# Designing a minibinder against dimethyladenosine transferase

The target is dimethyladenosine transferase from Actinomycetota.

Target sequence: MSQNDKQVSASREIAASAESLFKIVADASFHPVIDGSGTVRSSTGKSEPLRLGSKFGMNMKMGLPYRLTSTVVEFEQDRRIAWQHPGKHIWRYTFEPLDEVDGKPRTLVTETFDWAPSPIKFYIEGFGWPKRHKVNMAKTLEKLDAYVTNRASAL

Starting binder sequence: NELSESEKKAIRFQYEFFDFLRENGYDTDDLEELEEKMDEVFDSPEFKEFMDEVEEGMKSGEYGKDESIEELMKKYGVTKEEAMGFMMLFMS

Here is the predicted structure of the unmutated complex.
Amino acid sequence: MSQNDKQVSASREIAASAESLFKIVADASFHPVIDGSGTVRSSTGKSEPLRLGSKFGMNMKMGLPYRLTSTVVEFEQDRRIAWQHPGKHIWRYTFEPLDEVDGKPRTLVTETFDWAPSPIKFYIEGFGWPKRHKVNMAKTLEKLDAYVTNRASAL
Amino acid sequence: NELSESEKKAIRFQYEFFDFLRENGYDTDDLEELEEKMDEVFDSPEFKEFMDEVEEGMKSGEYGKDESIEELMKKYGVTKEEAMGFMMLFMS
């Protein structure tokens, strides 16, 4: 179990169902669309729903291009999905349905960066990455919100 | 302009871990291959021994003390570009 002192989170209420938001996050092809860090360029595979044990790749750029492969390590349909990066830290999404407003669904989406499993925690902390990741997670949730809002407007 | 104590330790570790990978036969110029082997690296007895030494240095208070980035580059033979590539595997 992760300890709270080795994870950081950002949350946002989004006017969409947990099912619809989960479907976007659980499809690696949408990760570049919602990425708040500016580093995720494209997915390496085709659009397919992720499942427990799924492996998926991302083409990244942070000055230099590189590739990351992630493995889904937590999965609860429409409620929770998490994947582990090569450095063993975990990115987790949770989707909590809220009361409807005007017959429209709302969801509290939380993204968490969890580095408790990392064998090199002090390295991650030493450059202040948890704080940076928290800012970028909030941006990812803003982009997810904008994405579903724009699609609703277009439809 | 002065690096914090945490930053000094992290920078030193960055170069030492890069050197550890090279000493143990990993191709640090091939980040994709290195990524594929990270489970092997982290599970290896060589990595455990390396981390025991790092932890001992941190307990003694000597780890990361008074080394500049330029001195570390020279000591380990690692360019800024190489160090950046390594960092990306663990930061994103």
């Amino acid at each position: 179990m992760s300890q709270n002192d080795k994870q950081v989170s950002a949350s946002r209420e989004i006017a969409a169902s947990a099912e619809s938001l989960f479907k976007i996050v659980a499809d690696a092809s949408f990760h570049p669309v919602i990425d708040g860090s500016g580093t995720v360029r494209s997915s390496t595979g085709k659009s397919e729903p992720l499942r427990l044990g799924s492996k998926f790749g991302m083409n990244m750029k942070m000055g230099l291009p590189y590739r990351l492969t992630s493995t889904v390590v937590e999965f609860e349909q429409d409620r929770r999905i998490a994947w582990q990066h090569p450095g063993k830290h975990i990115w987790r999404y949770t989707f909590e349905p809220l009361d409807e407003v005007d017959g429209k669904p709302r969801t509290l989406v939380t993204e968490t960066f969890d580095w408790a499993p990392s064998p090199i925690k002090f390295y991650i902390e030493g450059f202040g990455w948890p704080k940076r990741h928290k800012v970028n997670m909030a941006k990812t949730l803003e982009k997810l919100d904008a994405y579903v809002t724009n699609r609703a407007s277009a439809l | 302009n002065e690096l914090s104590e945490s930053e000094k330790k992290a920078i030193r570790f960055q170069y030492e871990f890069f050197d550890f990978l090279r000493e143990n036969g990993y191709d640090t110029d091939d980040l994709e291959e290195l990524e594929e082997k990270m489970d092997e690296v982290f599970d290896s007895p060589e990595f455990k021994e390396f981390m025991d030494e790092v932890e001992e240095g941190m307990k003694s208070g000597e780890y990361g003390k008074d080394e500049s980035i330029e001195e570390l580059m020279k000591k380990y033979g690692v360019t800024k570009e190489e160090a950046m590539g390594f960092m990306m595997l663990f930061m994103s």

All structures and binding effects here come from computation rather than measurement.

## Step 1

What do the binder mutations F13->S and D39->S do?

The variant ranks far worse than the start and cannot be placed reliably on the target. Binder F13 normally rests against target I120, F122 and Y123, while D39 forms a salt bridge with target K88. Serine has neither a ring nor a charge, so either loss could matter. Both mutations are dropped.

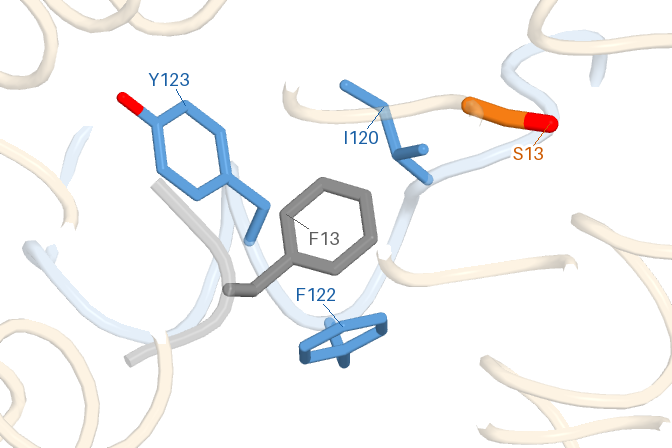
F13->S is overlaid on the earlier pose near target I120, F122 and Y123, with the old side chain gray, the new one orange and target residues blue. Only one of the repeated predictions is pictured each time, with dashes for its possible hydrogen bonds; the discussion ignores those that don't recur across predictions.

## Step 2

How does Q14->L fare with E35->N?

The pair underperforms the start in silico and is discarded. Binder L14 still touches target Y123 but cannot make glutamine's hydrogen bond to it. The shorter N35 keeps target P86 but loses L68 and the hydrogen bonds to T69. Missing polar contacts plausibly explain the decline.

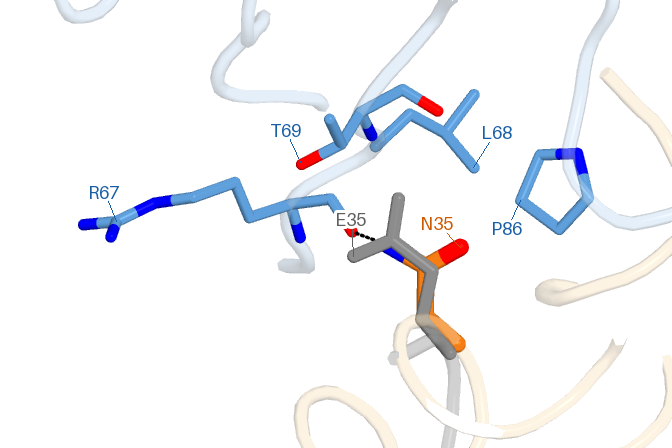
E35->N is shown with target R67, L68, T69 and P86.

## Step 3

What happens with F86->G and M88->P?

These mutations are predicted to be harmful, so the start stays. Binder M88 lies against target M62, L64 and Y66, whereas proline only grazes R67. Binder position 86 trades a glancing contact with target Y123 for a backbone hydrogen bond to R67. The pose shifts, taking binder A10 and I11 off target F127. Glycine and proline both tend to destabilize helices and may disturb helix 5 here.

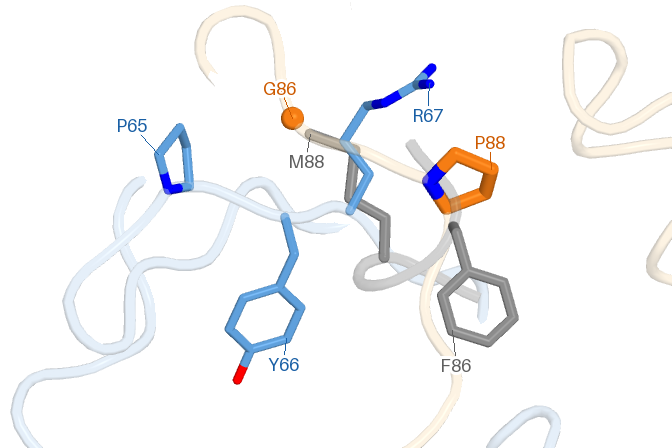
M88->P and F86->G appear beside target P65, Y66 and R67, with the old binder overlaid on the new pose.

## Step 4

What if Q14->L is paired with E35->Y?

This ranks worse than the start and is not kept. Binder L14 again lacks the hydrogen bond to target Y123. Y35 lies against target Y66, leaving glutamate's site on L68, T69 and P86. The new aromatic contact apparently does not make up for what the pair loses.

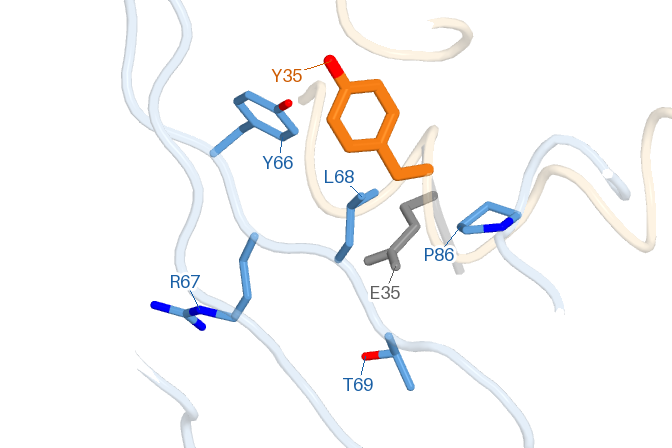
E35->Y is shown with target Y66, R67, L68, T69 and P86.

## Step 5

What is the effect of A10->T with M38->Y?

The variant underperforms in silico, leaving the start in place. Binder position 10 in helix 1 still meets target Y123, G126 and F127, and position 38 in helix 2 still meets P86. With the same partners on both sides of the comparison, the contacts do not explain the result.

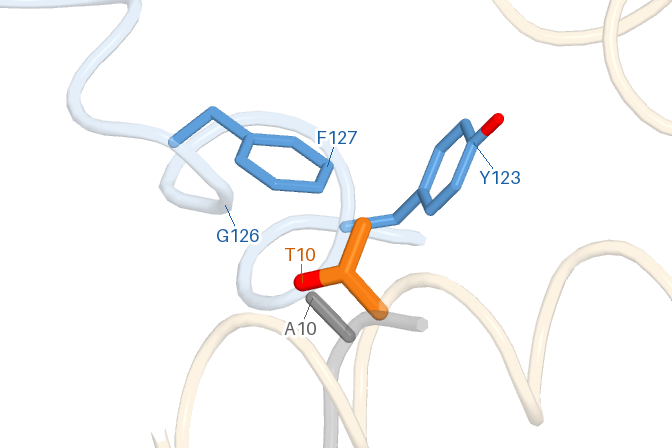
A10->T is shown with target Y123, G126 and F127.

## Step 6

Where do I11->V and F42->K leave the design?

It ranks far worse, with no dependable pose, and both mutations are dropped. In the start, binder I11 touches target F127, and F42 covers G87, K88 and P119. Lysine removes that ring and could be repelled by target K88, though the smaller valine may also contribute.

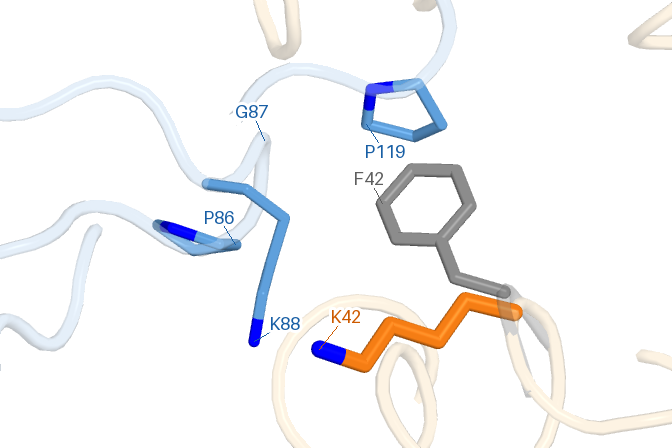
F42->K is overlaid on the earlier pose near target P86, G87, K88 and P119.

## Step 7

What happens with M84->F and M91->A?

The pair ranks better than the start and becomes the best design so far. Binder M84 only skims target M62, while F84 settles against both M62 and L64. A91 keeps target Y123 and adds I124, giving up methionine's contacts with F127 and W129 and its backbone hydrogen bond to H133.

Nearby, binder M87 and M88 gain contact with target W129, although S92 loses its hydrogen bond to Y66. Redistributing bulk along helix 5 may seat it better on this hydrophobic surface, but neither mutation can be credited alone.

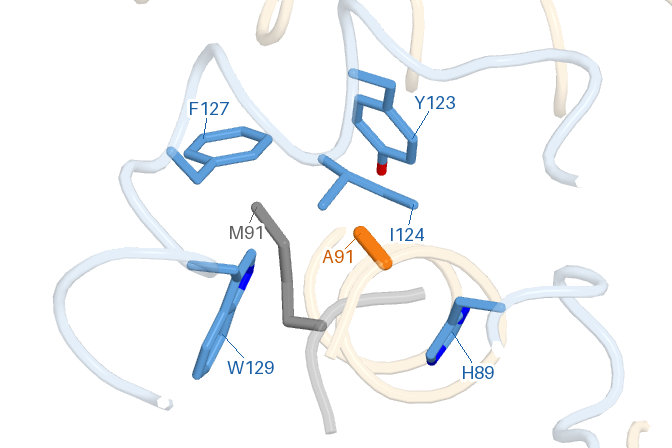
M91->A is shown with target H89, Y123, I124, F127 and W129.

## Step 8

How does F42->V fare with S92->A?

The pair greatly underperforms the best design so far in silico and is discarded. Binder V42 reaches target P119 but no longer G87 or K88. A92 keeps the backbone hydrogen bonds to target H85 and H89 but loses W129. Both side chains shrink, so reduced surface coverage is a likely cause.

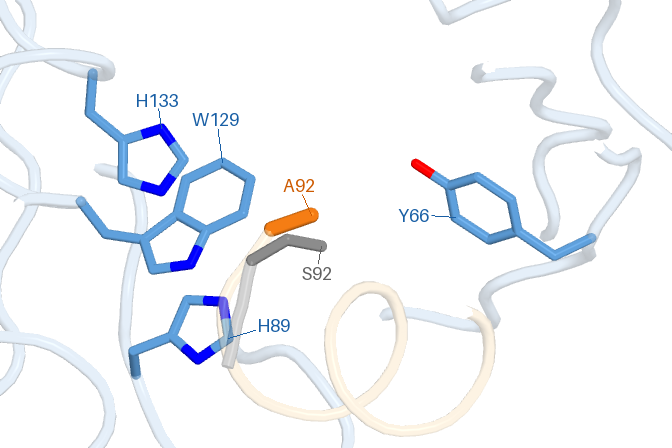
S92->A is shown with target Y66, H89, W129 and H133.

## Step 9

What do Q14->T and M88->L do?

They are predicted to be helpful and join F84 and A91 in the best design so far. Binder T14 preserves the hydrogen bond to target Y123, and L88 retains methionine's hydrophobic partners, target M62, Y66 and W129.

The differences lie elsewhere: binder F42 replaces M51 against target I120, binder L89 moves from target P86 to L68, and binder S92 loses its hydrogen bond to target H85. The pair may refine the fit while conserving each site's chemistry.

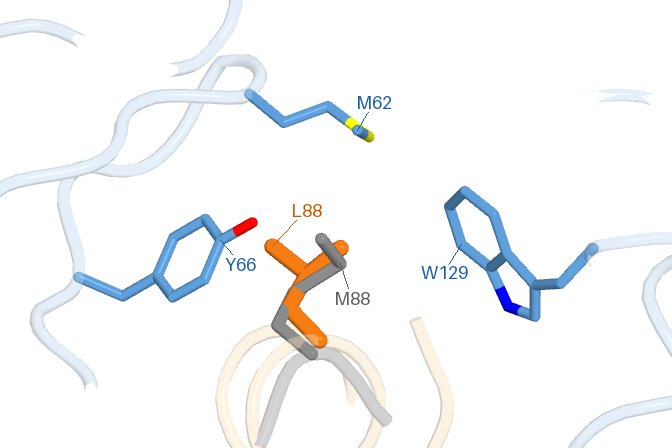
M88->L is shown with target M62, Y66 and W129.

## Step 10

What follows from S6->E and M87->L?

The variant ranks far worse than the best design so far and is set aside. Binder position 6 only brushes target G126 either way. L87 keeps target F127 and W129 but loses Y123. Methionine's longer, flexible chain may span these rings better, though the added charge at position 6 could also matter.

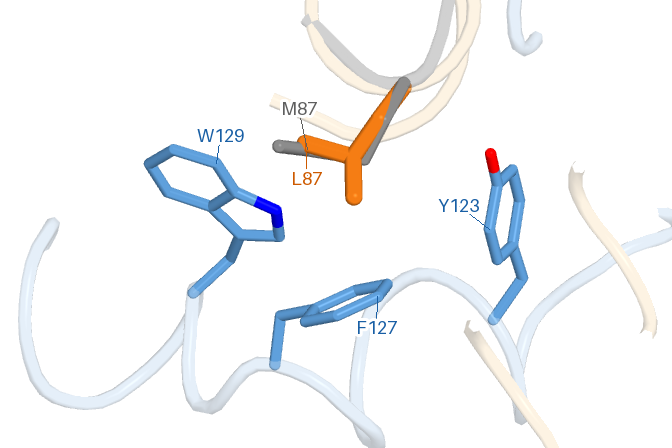
M87->L is shown with target Y123, F127 and W129.

## Step 11

How do F13->P and L88->F affect the design?

They are predicted to be harmful and are not kept. Binder P13 loses target I120 and gains a backbone hydrogen bond to Y123, while neighboring T14 loses Y123 altogether. Binder F88 has the same partners as leucine, but F84 leaves target L64. Proline may distort helix 1, despite new hydrogen bonds from binder S6 and E7 to target G126.

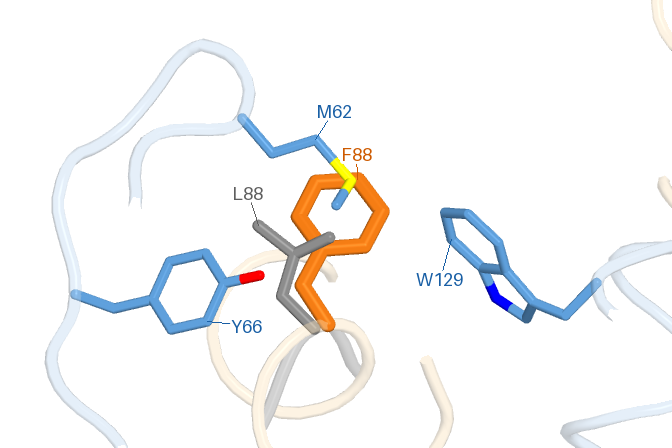
L88->F is shown with target M62, Y66 and W129.

## Step 12

What about E36->D with S68->T?

This pair ranks worse and is dropped. Neither binder position, 36 in helix 2 or 68 in a loop, touches the target consistently before or after, so the contacts offer no explanation.

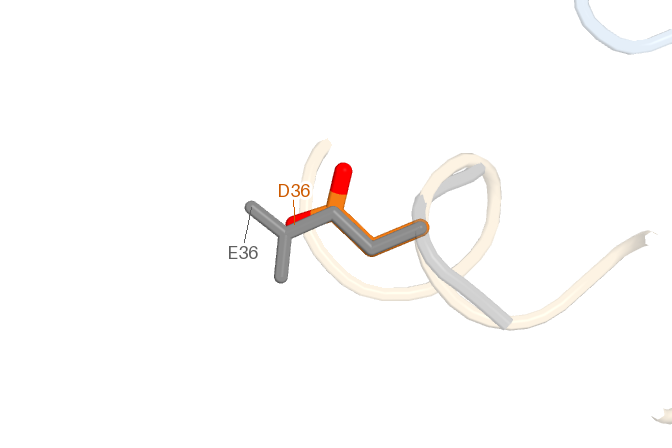
E36->D is shown with no target residue near enough to draw.

## Step 13

What is the effect of F42->Y with A91->K?

The variant underperforms in silico by a wide margin and is discarded. Binder Y42 forms a hydrogen bond to the backbone of target P86 but loses G87 and I120. K91 exchanges target Y123 and I124 for M62 and W129, while binder L88 and S92 lose W129. An added hydroxyl and a long charged chain may suit these largely nonpolar sites poorly.

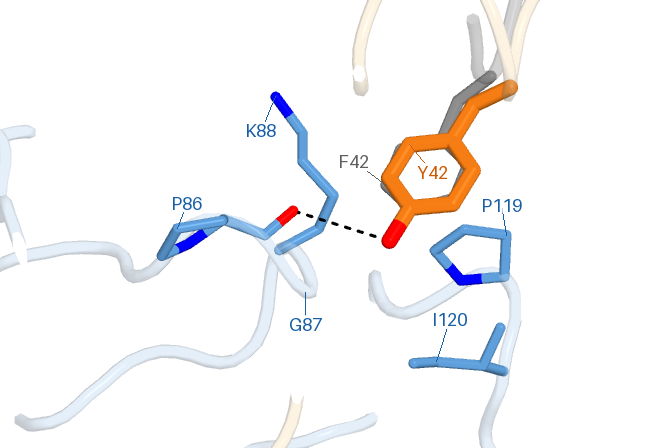
F42->Y is shown with target P86, G87, K88, P119 and I120.

## Step 14

Where do F13->D and F42->Q leave the design?

It ranks far worse, with no trustworthy pose, and neither mutation is kept. Binder F13 and F42 both normally touch target I120, with F13 extending to F122 and Y123, and F42 to G87, K88 and P119. Polar replacements probably strip away a central hydrophobic patch.

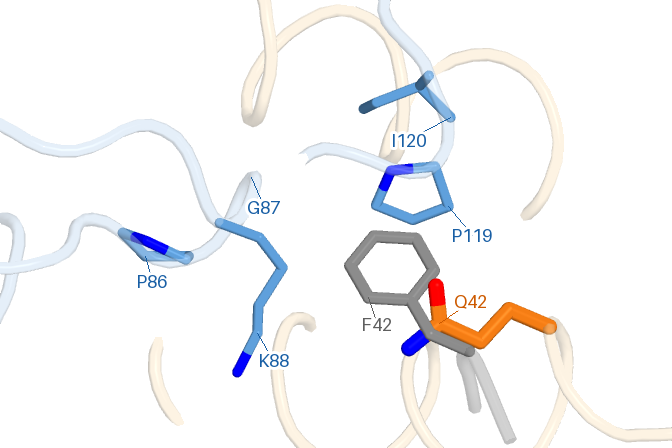
F42->Q is overlaid on the earlier pose near target P86, G87, K88, P119 and I120.

## Step 15

How does A10->L fare with V54->I?

The pair is predicted to be harmful and is set aside. Binder L10 adds target F122 and Y123 to alanine's G126 and F127. However, binder I54 loses valine's contact with target F122, I11 leaves target F127, and E35 no longer rests against target T69. Extra bulk at position 10 may displace other contacts.

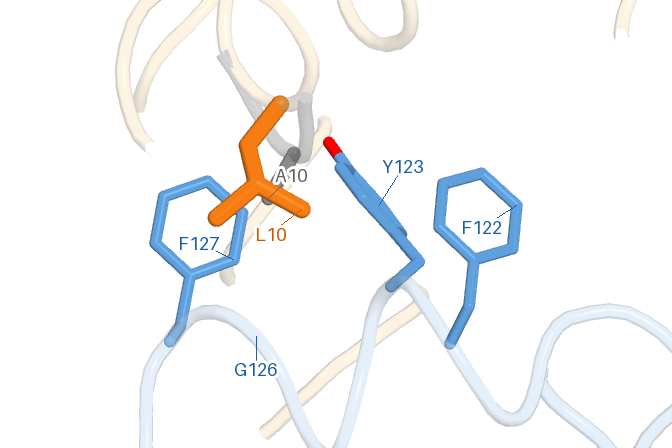
A10->L is shown with target F122, Y123, G126 and F127.

## Step 16

What do E7->V and F86->Y do?

They rank far worse and are dropped. Binder E7 skims target G126 and F127, and valine only G126. Binder position 86 grazes target Y123 with either ring, and L89 loses target L68. These modest changes do not readily explain so large a decline.

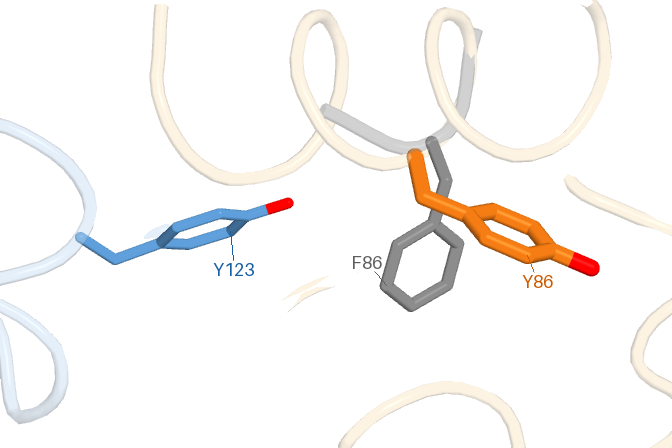
F86->Y is shown with target Y123.

## What does this target want from a binder?

The best design overall comes from step 9. It carries Q14->T, M84->F, M88->L and M91->A, outperforms the start in silico, and has a confidently predicted interface.

Final binder sequence: NELSESEKKAIRFTYEFFDFLRENGYDTDDLEELEEKMDEVFDSPEFKEFMDEVEEGMKSGEYGKDESIEELMKKYGVTKEEAFGFMLLFAS

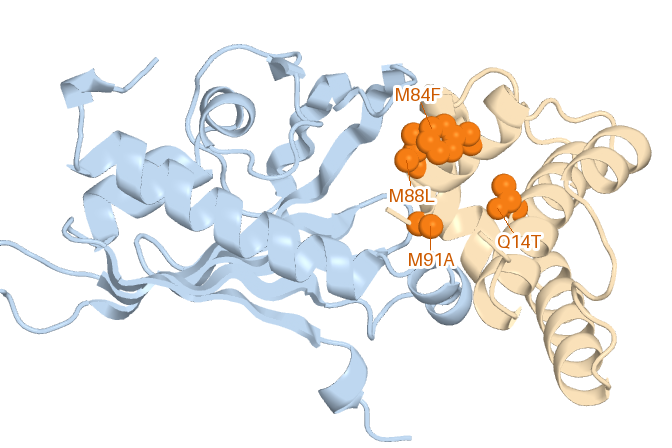
The final complex shows the target in pale blue and the binder in pale orange, with side chains that differ from the start as orange spheres.

The predictions favor broad hydrophobic coverage. Binder F13 and F42 cover the region around target I120, while M51, V54 and M58 meet target F122. In helix 5, the favored combination is aromatic F84 against target M62 and L64, flexible M87 across Y123, F127 and W129, aliphatic L88 against M62, Y66 and W129, and small A91 beside Y123 and I124.

The favored designs also keep polar partners: binder threonine or glutamine at 14 for target Y123, E35 for target T69, and acidic E32 and D39 for target R67 and K88.

The predictions argue against replacing binder F13 or F42, enlarging A10, putting lysine at 91, or introducing proline into the contacting helices. Because the mutations come in pairs, each preference at a single position remains an inference.